Fitting an antibody to a helix-turn-helix regulator

Alanine, valine and glycine offer a binder little to grip, while glutamate and arginine are costly to bury without polar partners. This site mixes both kinds, along with exposed tyrosines. It belongs to a helix-turn-helix transcriptional regulator from an unclassified Chloroflexota bacterium, and the binder was an antibody Fv. All structures and binding effects here were predicted from modelled interfaces, not measured.

Target: MVRTDDARLEQRVQHRGMDEVPVPSSRKREVLELVAAGYATKQIAARLGISTAAVDKHLRQLFRRYGVPNRAALVGAAYRRAHIA

Starting antibody: VH: QVQLVQSGGEVKKPGASVKVSCKASGYTFTNYPISWVRQAPGQGLEWMGWISIKVGYPNYEQKFQGRVTMTTDTSTGTAYMELRSLTSDDTAVYYCARRNGPFNPEHNQRAMDVWGQGTTVTVSS VL: DIQLTQSPDSLAVSLGERATINCKSSQSLLHYVLKENFLAWYQQKPGQPPKLLIYWASTRASGVPDRFSGSGSGTDFTLTISSLQAEDVAVYYCQQSLKLTYTFGGGTKVDIK

Here is the predicted structure of the unmutated complex.
Amino acid sequence: MVRTDDARLEQRVQHRGMDEVPVPSSRKREVLELVAAGYATKQIAARLGISTAAVDKHLRQLFRRYGVPNRAALVGAAYRRAHIA
Amino acid sequence: QVQLVQSGGEVKKPGASVKVSCKASGYTFTNYPISWVRQAPGQGLEWMGWISIKVGYPNYEQKFQGRVTMTTDTSTGTAYMELRSLTSDDTAVYYCARRNGPFNPEHNQRAMDVWGQGTTVTVSS
Amino acid sequence: DIQLTQSPDSLAVSLGERATINCKSSQSLLHYVLKENFLAWYQQKPGQPPKLLIYWASTRASGVPDRFSGSGSGTDFTLTISSLQAEDVAVYYCQQSLKLTYTFGGGTKVDIK
Repeated sequence: MVRTDDARLEQRVQHRGMDEVPVPSSRKREVLELVAAGYATKQIAARLGISTAAVDKHLRQLFRRYGVPNRAALVGAAYRRAHIA
Repeated sequence: QVQLVQSGGEVKKPGASVKVSCKASGYTFTNYPISWVRQAPGQGLEWMGWISIKVGYPNYEQKFQGRVTMTTDTSTGTAYMELRSLTSDDTAVYYCARRNGPFNPEHNQRAMDVWGQGTTVTVSS
Repeated sequence: DIQLTQSPDSLAVSLGERATINCKSSQSLLHYVLKENFLAWYQQKPGQPPKLLIYWASTRASGVPDRFSGSGSGTDFTLTISSLQAEDVAVYYCQQSLKLTYTFGGGTKVDIK
């Protein structure tokens, strides 16, 4: 059941590819890449030169965009779509 | 101490399937994705895809999409790769490798730092 | 897909001499956010699995001897073995992890002259 649905989902995810990802200068894209690399909120804020509140706002918007409840699920969804490597 | 131990070599006929196991030990299995890489005789390395244990969803290289399935069993710390509809072009050594991935917050190296010993799959008519 | 071209295909180097291997990428491997070059080098000795030598173009993996060094940025990368030892006879592969699908170079065989 899950295995069959997984194979079909995986094919659809590969087809959708990375064209949904915004332009490289997008803050949400930058936050996504740093979360996937394992950076904590404070580290992301420091690296991007923005507040931790701004990072948290971008994260919540990413959760909504990907339809996921948390960071681990966000990273998984982005990997499934090949939006991150 | 950190190691990946793969199942033994197999001989298959065209059209069959093969399932290779990769048992991890010495580290927290769920923190590191497992990649699968193959090498045909006398040829270079070919990345097949990877699976993130925490996500449970794999990412496959396009040429294998539809005939490869990568899974895990977290209770035994084991990754599996099944390749279906085998042809002689699938004769190769199959490696599993731990990827230093997104769940290591200090550095995301995206490199395969621990490799299994390899599993030889021979497909002959 | 990002293509990696290694040169030369093979080389023979006298013990204690310098070996130089090149890897050229079809597009830049410098990540615009993470600011690292996602290029790794692997060593594969006869009958063994690959072993990670270098990641991020120039960072040695743990336990890798100092004679191995990586350099380069963007599209042009080099692996250097400063003083070839007998145990360094192997095939060397570059690999990019900037984008999925990950890809390997074709390999460079290093032998003792």

H: and L: mark heavy- and light-chain residues, numbered sequentially along each chain, and residues without a prefix are the target's. Each variant was built on and compared with the template, the best design so far.

At the start, the heavy chain lay against V75, Y79 and R80, with H:W50 on Y79. The light chain's CDR-L1 loop met R29, E30, E33, L34 and R47. Both chains reached A85, the last residue of the target sequence.

The first variant, H:P105M with L:Y32R, was a poorer predicted binder. H:P105 had rested on G38, and L:Y32 had hydrogen-bonded to R29. An arginine there might repel R29, but the variant could not be placed reliably on the target, so its contacts are unknown.

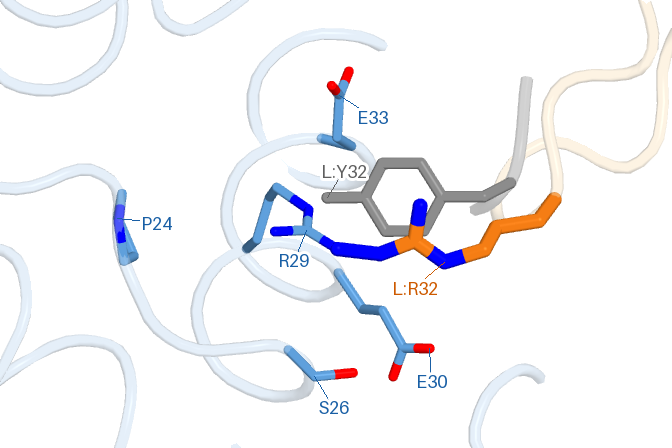
L:Y32R near R29, E30 and E33, with the old side chain gray, the new one orange and target residues blue. The close-ups each come from a single predicted structure, whose polar contacts are dashed; the text follows the consensus of the predictions, so the two can differ.

H:P105I, H:R110I and L:L100W together were expected to hurt badly. H:R110 had formed a salt bridge with E33, which isoleucine cannot do, and L:L100 had nestled against A82 and A85, where tryptophan may be too bulky. No dependable pose emerged to test either idea.

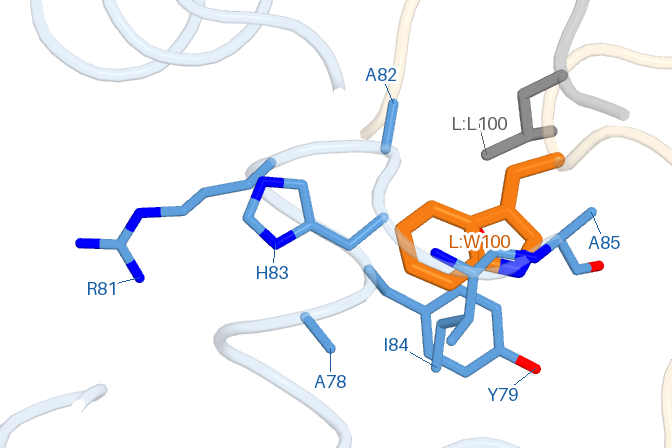
L:L100W near Y79, A82 and A85, with the variant laid onto the template's pose.

For L:Y32I, L:L34Q and L:Y102H, the predicted effect was strongly negative. The original tyrosines had hydrogen-bonded to R29 and the A85 backbone. L:L34 had bonded to R47 through its own backbone, which glutamine could in principle still do. The binding geometry was uncertain, leaving the cause open.

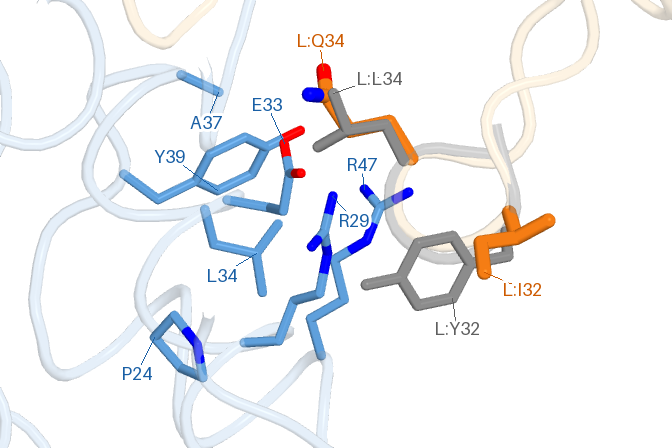
L:L34Q and L:Y32I near R29, L34, A37 and R47.

Pairing H:P105K with H:R110S was predicted to diminish binding sharply. The model settled on no clear arrangement. Losing proline may have loosened CDR-H3 beside G38, and serine is probably too short to reach E33 and A85 as arginine had.

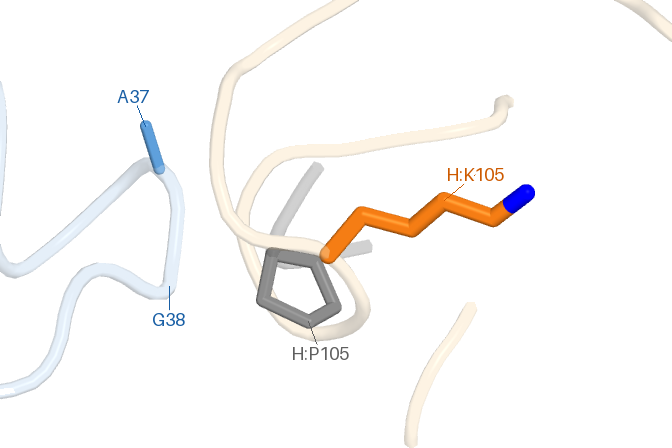
H:P105K beside A37 and G38.

H:Y57R with L:V33F was expected to hurt. H:Y57 had lain against R80, so arginine risked bringing like charges together. L:V33 had fitted among E30, E33 and L34, perhaps too snugly for a phenyl ring. Without a trustworthy pose, both explanations remained inferences.

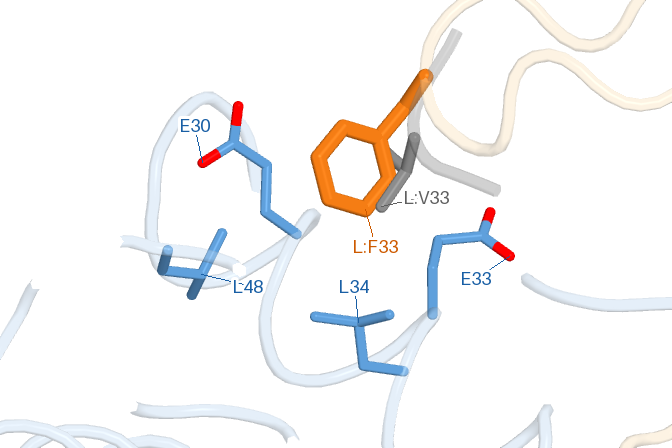
L:V33F among E30, E33 and L34.

The combination of H:P105Y, L:Y32M and L:L98V was a much poorer predicted binder. It replaced the proline on G38, removed the hydroxyl available to R29 and shortened a leucine that had only grazed A85. Where the new side chains would sit was unresolved.

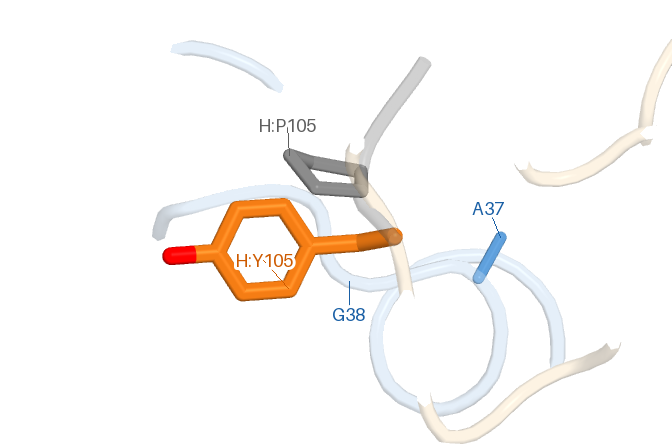
H:P105Y beside A37 and G38.

H:Y57F, L:H31S and L:L100N had a large negative predicted effect, with no reliable complex to inspect. Phenylalanine kept a ring available for R80. However, L:H31 had both pressed against E33 and hydrogen-bonded to it, a role serine may be too small to fill, and asparagine seems a poor match for the methyl groups of A82 and A85.

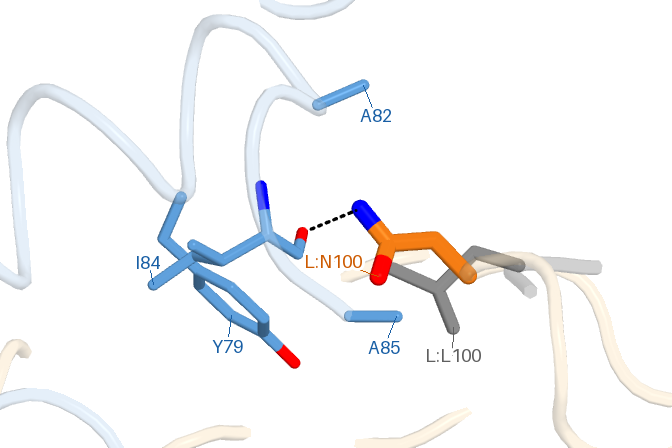
L:L100N near Y79, A82 and A85.

H:F103L, L:V33I and L:L34V were predicted to diminish binding. H:F103 had covered V75, while the light-chain pair had presented their backbone to R47. All the replacements were hydrophobic, which suggests that shape matters here too, although the docking was too uncertain to show how.

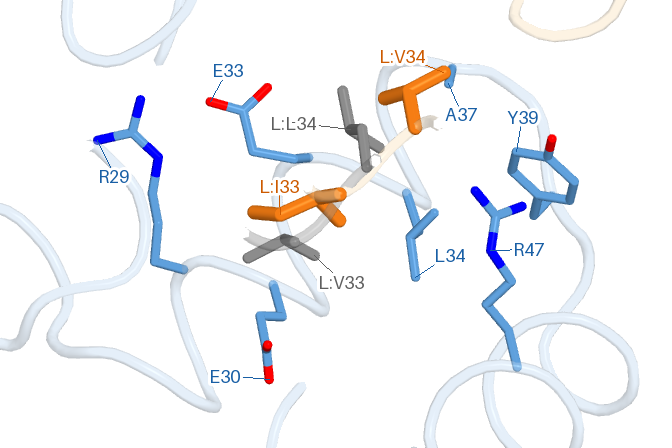
L:V33I and L:L34V near E33, L34, A37 and R47.

A variant carrying H:Y57L, H:P102H and H:R110S was expected to hurt considerably. It gave up the ring on R80, the compact proline against Y79 and the arginine paired with E33. No convincing pose was found, and any of these changes could have been responsible.

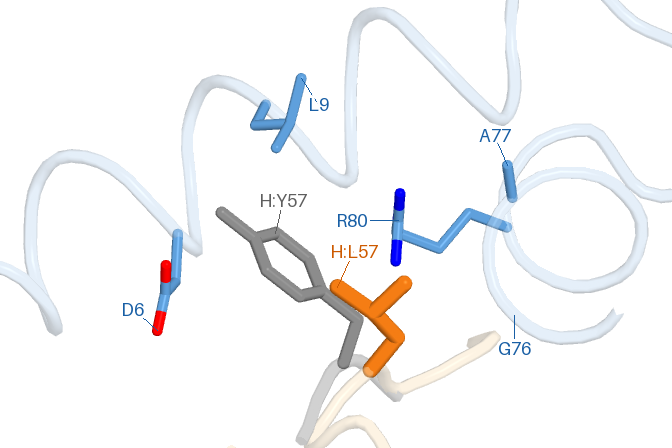
H:Y57L near G76, A77 and R80, with the variant laid onto the template's pose.

With H:Y57D, H:P58Y and H:R110K, predicted binding fell steeply. Aspartate might have paired with R80, but lacks tyrosine's broad face, and lysine keeps arginine's charge without its flat hydrogen-bonding group. H:P58 had made no consistent contact. The variant's placement stayed ambiguous.

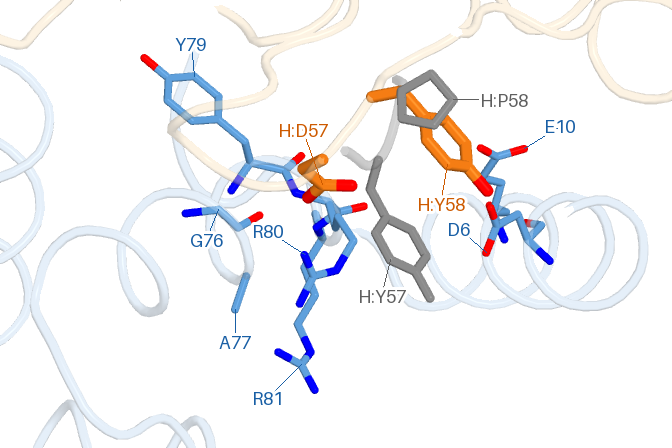
H:Y57D and H:P58Y near Y79, R80 and R81, with the variant laid onto the template's pose.

The predicted effect of H:P102L, L:H31N and L:L34V was negative. These mutations altered the residues facing Y79, E33 and R47, respectively. Asparagine can donate a hydrogen bond but may not replace histidine's packing on E33, though no firm model was available to check.

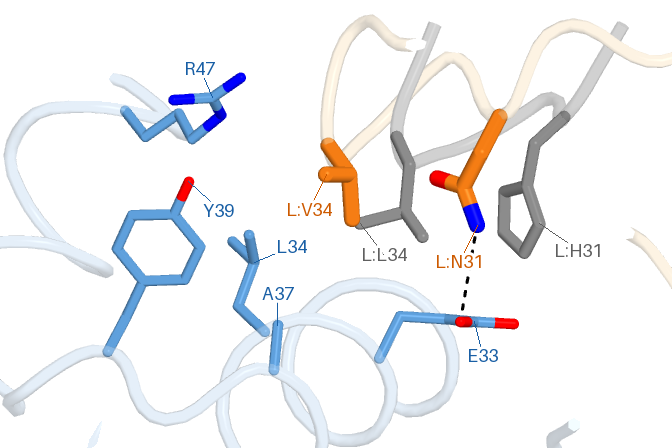
L:L34V and L:H31N near E33, L34, A37 and R47.

H:P58T with L:Y102L was predicted to boost binding, and this variant became the template. Neither new side chain touched the target consistently, and the hydrogen bond from L:Y102 to the A85 backbone disappeared. The antibody shifted, however. H:V55 now met A72, the H:G56 backbone bonded to R80, and H:Y57 reached Y79, while H:R110 lost its E33 salt bridge and its packing on A85. Replacing proline may have let CDR-H2 settle against the helix, but the two mutations were not tested separately.

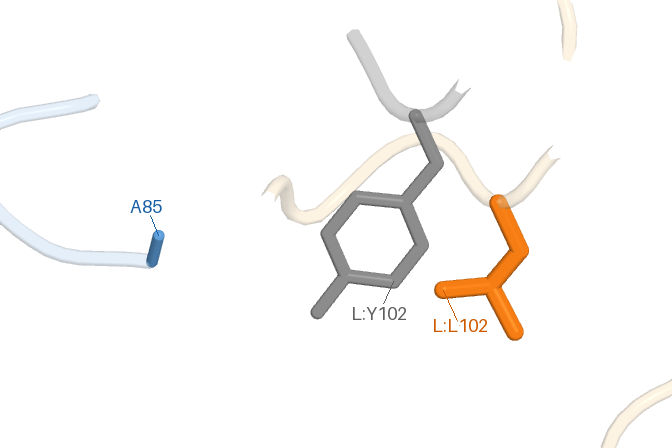
L:Y102L beside A85.

Adding H:P33L, H:Y57F and H:E106N gave a better predicted binder, and all three were carried forward. H:F57 lay on Y79 and R80 as the tyrosine had, H:L33 just brushed Y79, and H:N106, like the glutamate before it, made no lasting contact. The pose moved again: H:P102 gained A36, H:N108 bonded to the A36 backbone, and H:R110 regained its packing on A85. H:V55 left Y79, H:G56 lost its bond to R80, and L:V33 left L34. The gain may reflect a better-seated CDR-H3, though no single mutation can be credited.

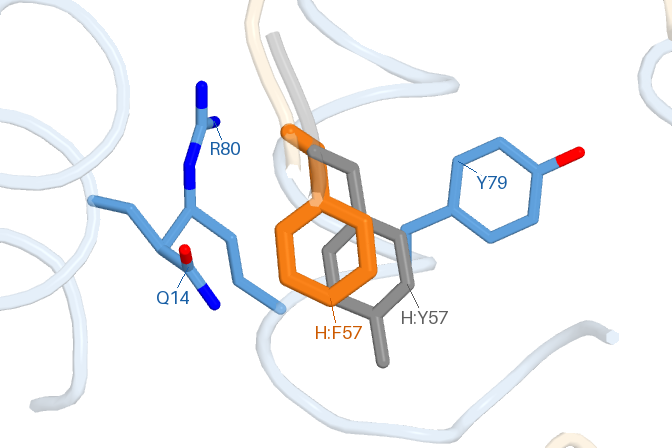
H:Y57F near Q14, Y79 and R80, with the old binder laid onto the new pose.

The reversions H:F57Y and H:T58P were expected to hurt greatly. The restored tyrosine kept R80 but touched Q14 instead of Y79, and neither residue at H:58 held a steady contact. As the pose shifted, H:P102 also lost Y79, while L:V33 recovered L34. Tyrosine had reached Y79 earlier when followed by threonine, so proline's constraint on the loop is a plausible, unproven cause.

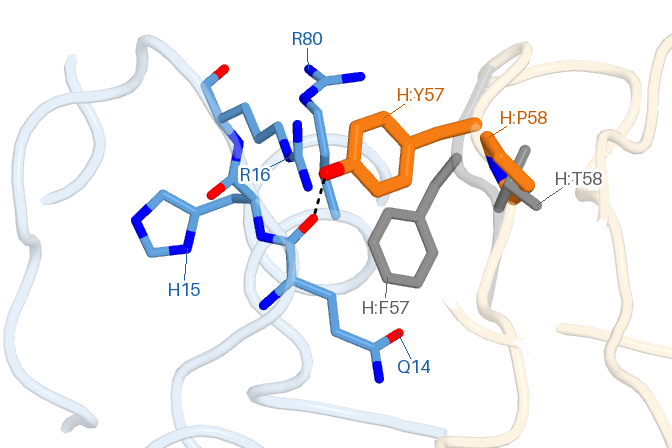
H:F57Y and H:T58P near Q14, R16 and R80, with the old binder laid onto the new pose.

H:V55K with H:R110S made a far poorer predicted binder, with no well-defined pose. H:V55 had sat on A72, V75 and G76, a nonpolar patch with little to offer a charged lysine. H:R110 had packed on A85 and bonded to its backbone, probably beyond serine's reach.

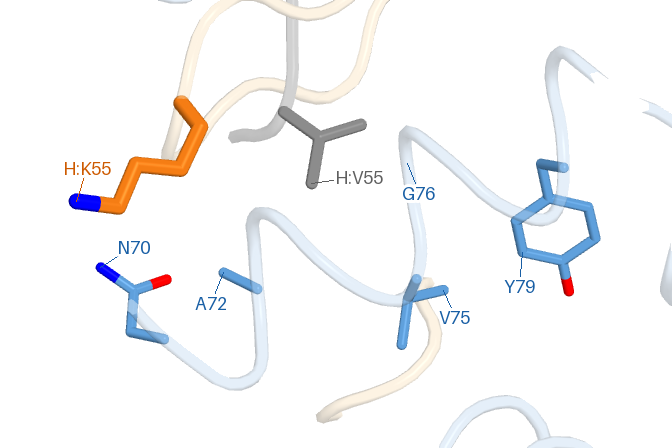
H:V55K near A72, V75 and G76.

H:R99A, H:R110Q and L:L34F were predicted to diminish binding substantially. H:R99 had only skimmed Y79 and A85, but removing both arginines took positive charge away from the target's C-terminal end. Phenylalanine may also have crowded L34 and A37, where the leucine had fitted. The model was too unsure of the complex to distinguish these possibilities.

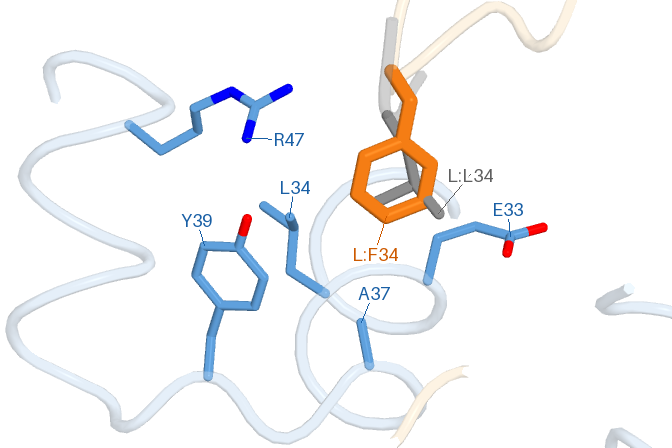
L:L34F near L34, A37, Y39 and R47.

The best design overall carried H:P33L, H:Y57F, H:P58T, H:E106N and L:Y102L. It was a much better predicted binder than the starting antibody, with an interface modelled at moderate confidence.

Final antibody: VH: QVQLVQSGGEVKKPGASVKVSCKASGYTFTNYLISWVRQAPGQGLEWMGWISIKVGFTNYEQKFQGRVTMTTDTSTGTAYMELRSLTSDDTAVYYCARRNGPFNPNHNQRAMDVWGQGTTVTVSS VL: DIQLTQSPDSLAVSLGERATINCKSSQSLLHYVLKENFLAWYQQKPGQPPKLLIYWASTRASGVPDRFSGSGSGTDFTLTISSLQAEDVAVYYCQQSLKLTLTFGGGTKVDIK

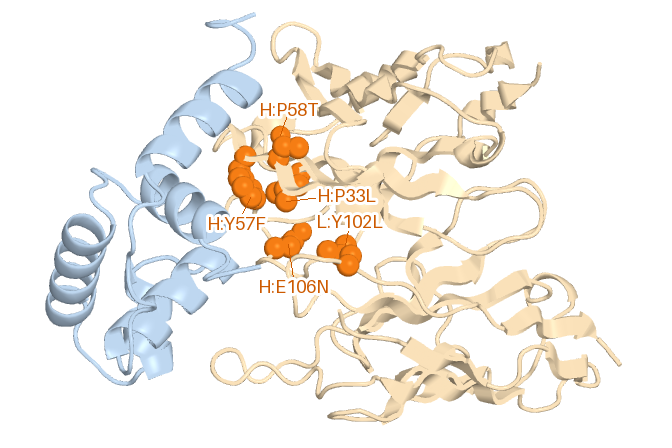
The final complex, with the target pale blue, the binder pale orange and side chains that differ from the start as orange spheres.

The predictions favor a binder that covers the helix from A72 to R80 with nonpolar side chains. Y79 was the hub, met by H:W50, H:F57, H:P102 and L:L100. Aromatic rings suited this region, with H:F57 also on R80 and H:F103 on A72 and V75, while compact H:V55 covered the small residues. Threonine was favored over proline at H:58, apparently for loop shape. Elsewhere, L:V33 and L:L34 supplied modest hydrophobic bulk around E30, L34 and A37, L:L100 covered A82, and H:H107 rested on Y39.

The favored polar contacts were histidine at L:31 for E33, the CDR-L1 backbone for R47, asparagine at H:108 for the A36 and A37 backbone, and arginine at H:110 for A85. Every variant replacing that arginine fared far worse in the predictions, although its salt bridge to E33 proved dispensable. The models also argue against replacing H:P105, adding charge at H:55 or H:57, and putting large rings at L:33, L:34 or L:100. Because mutations always came in groups, these are cautions rather than rules for single positions.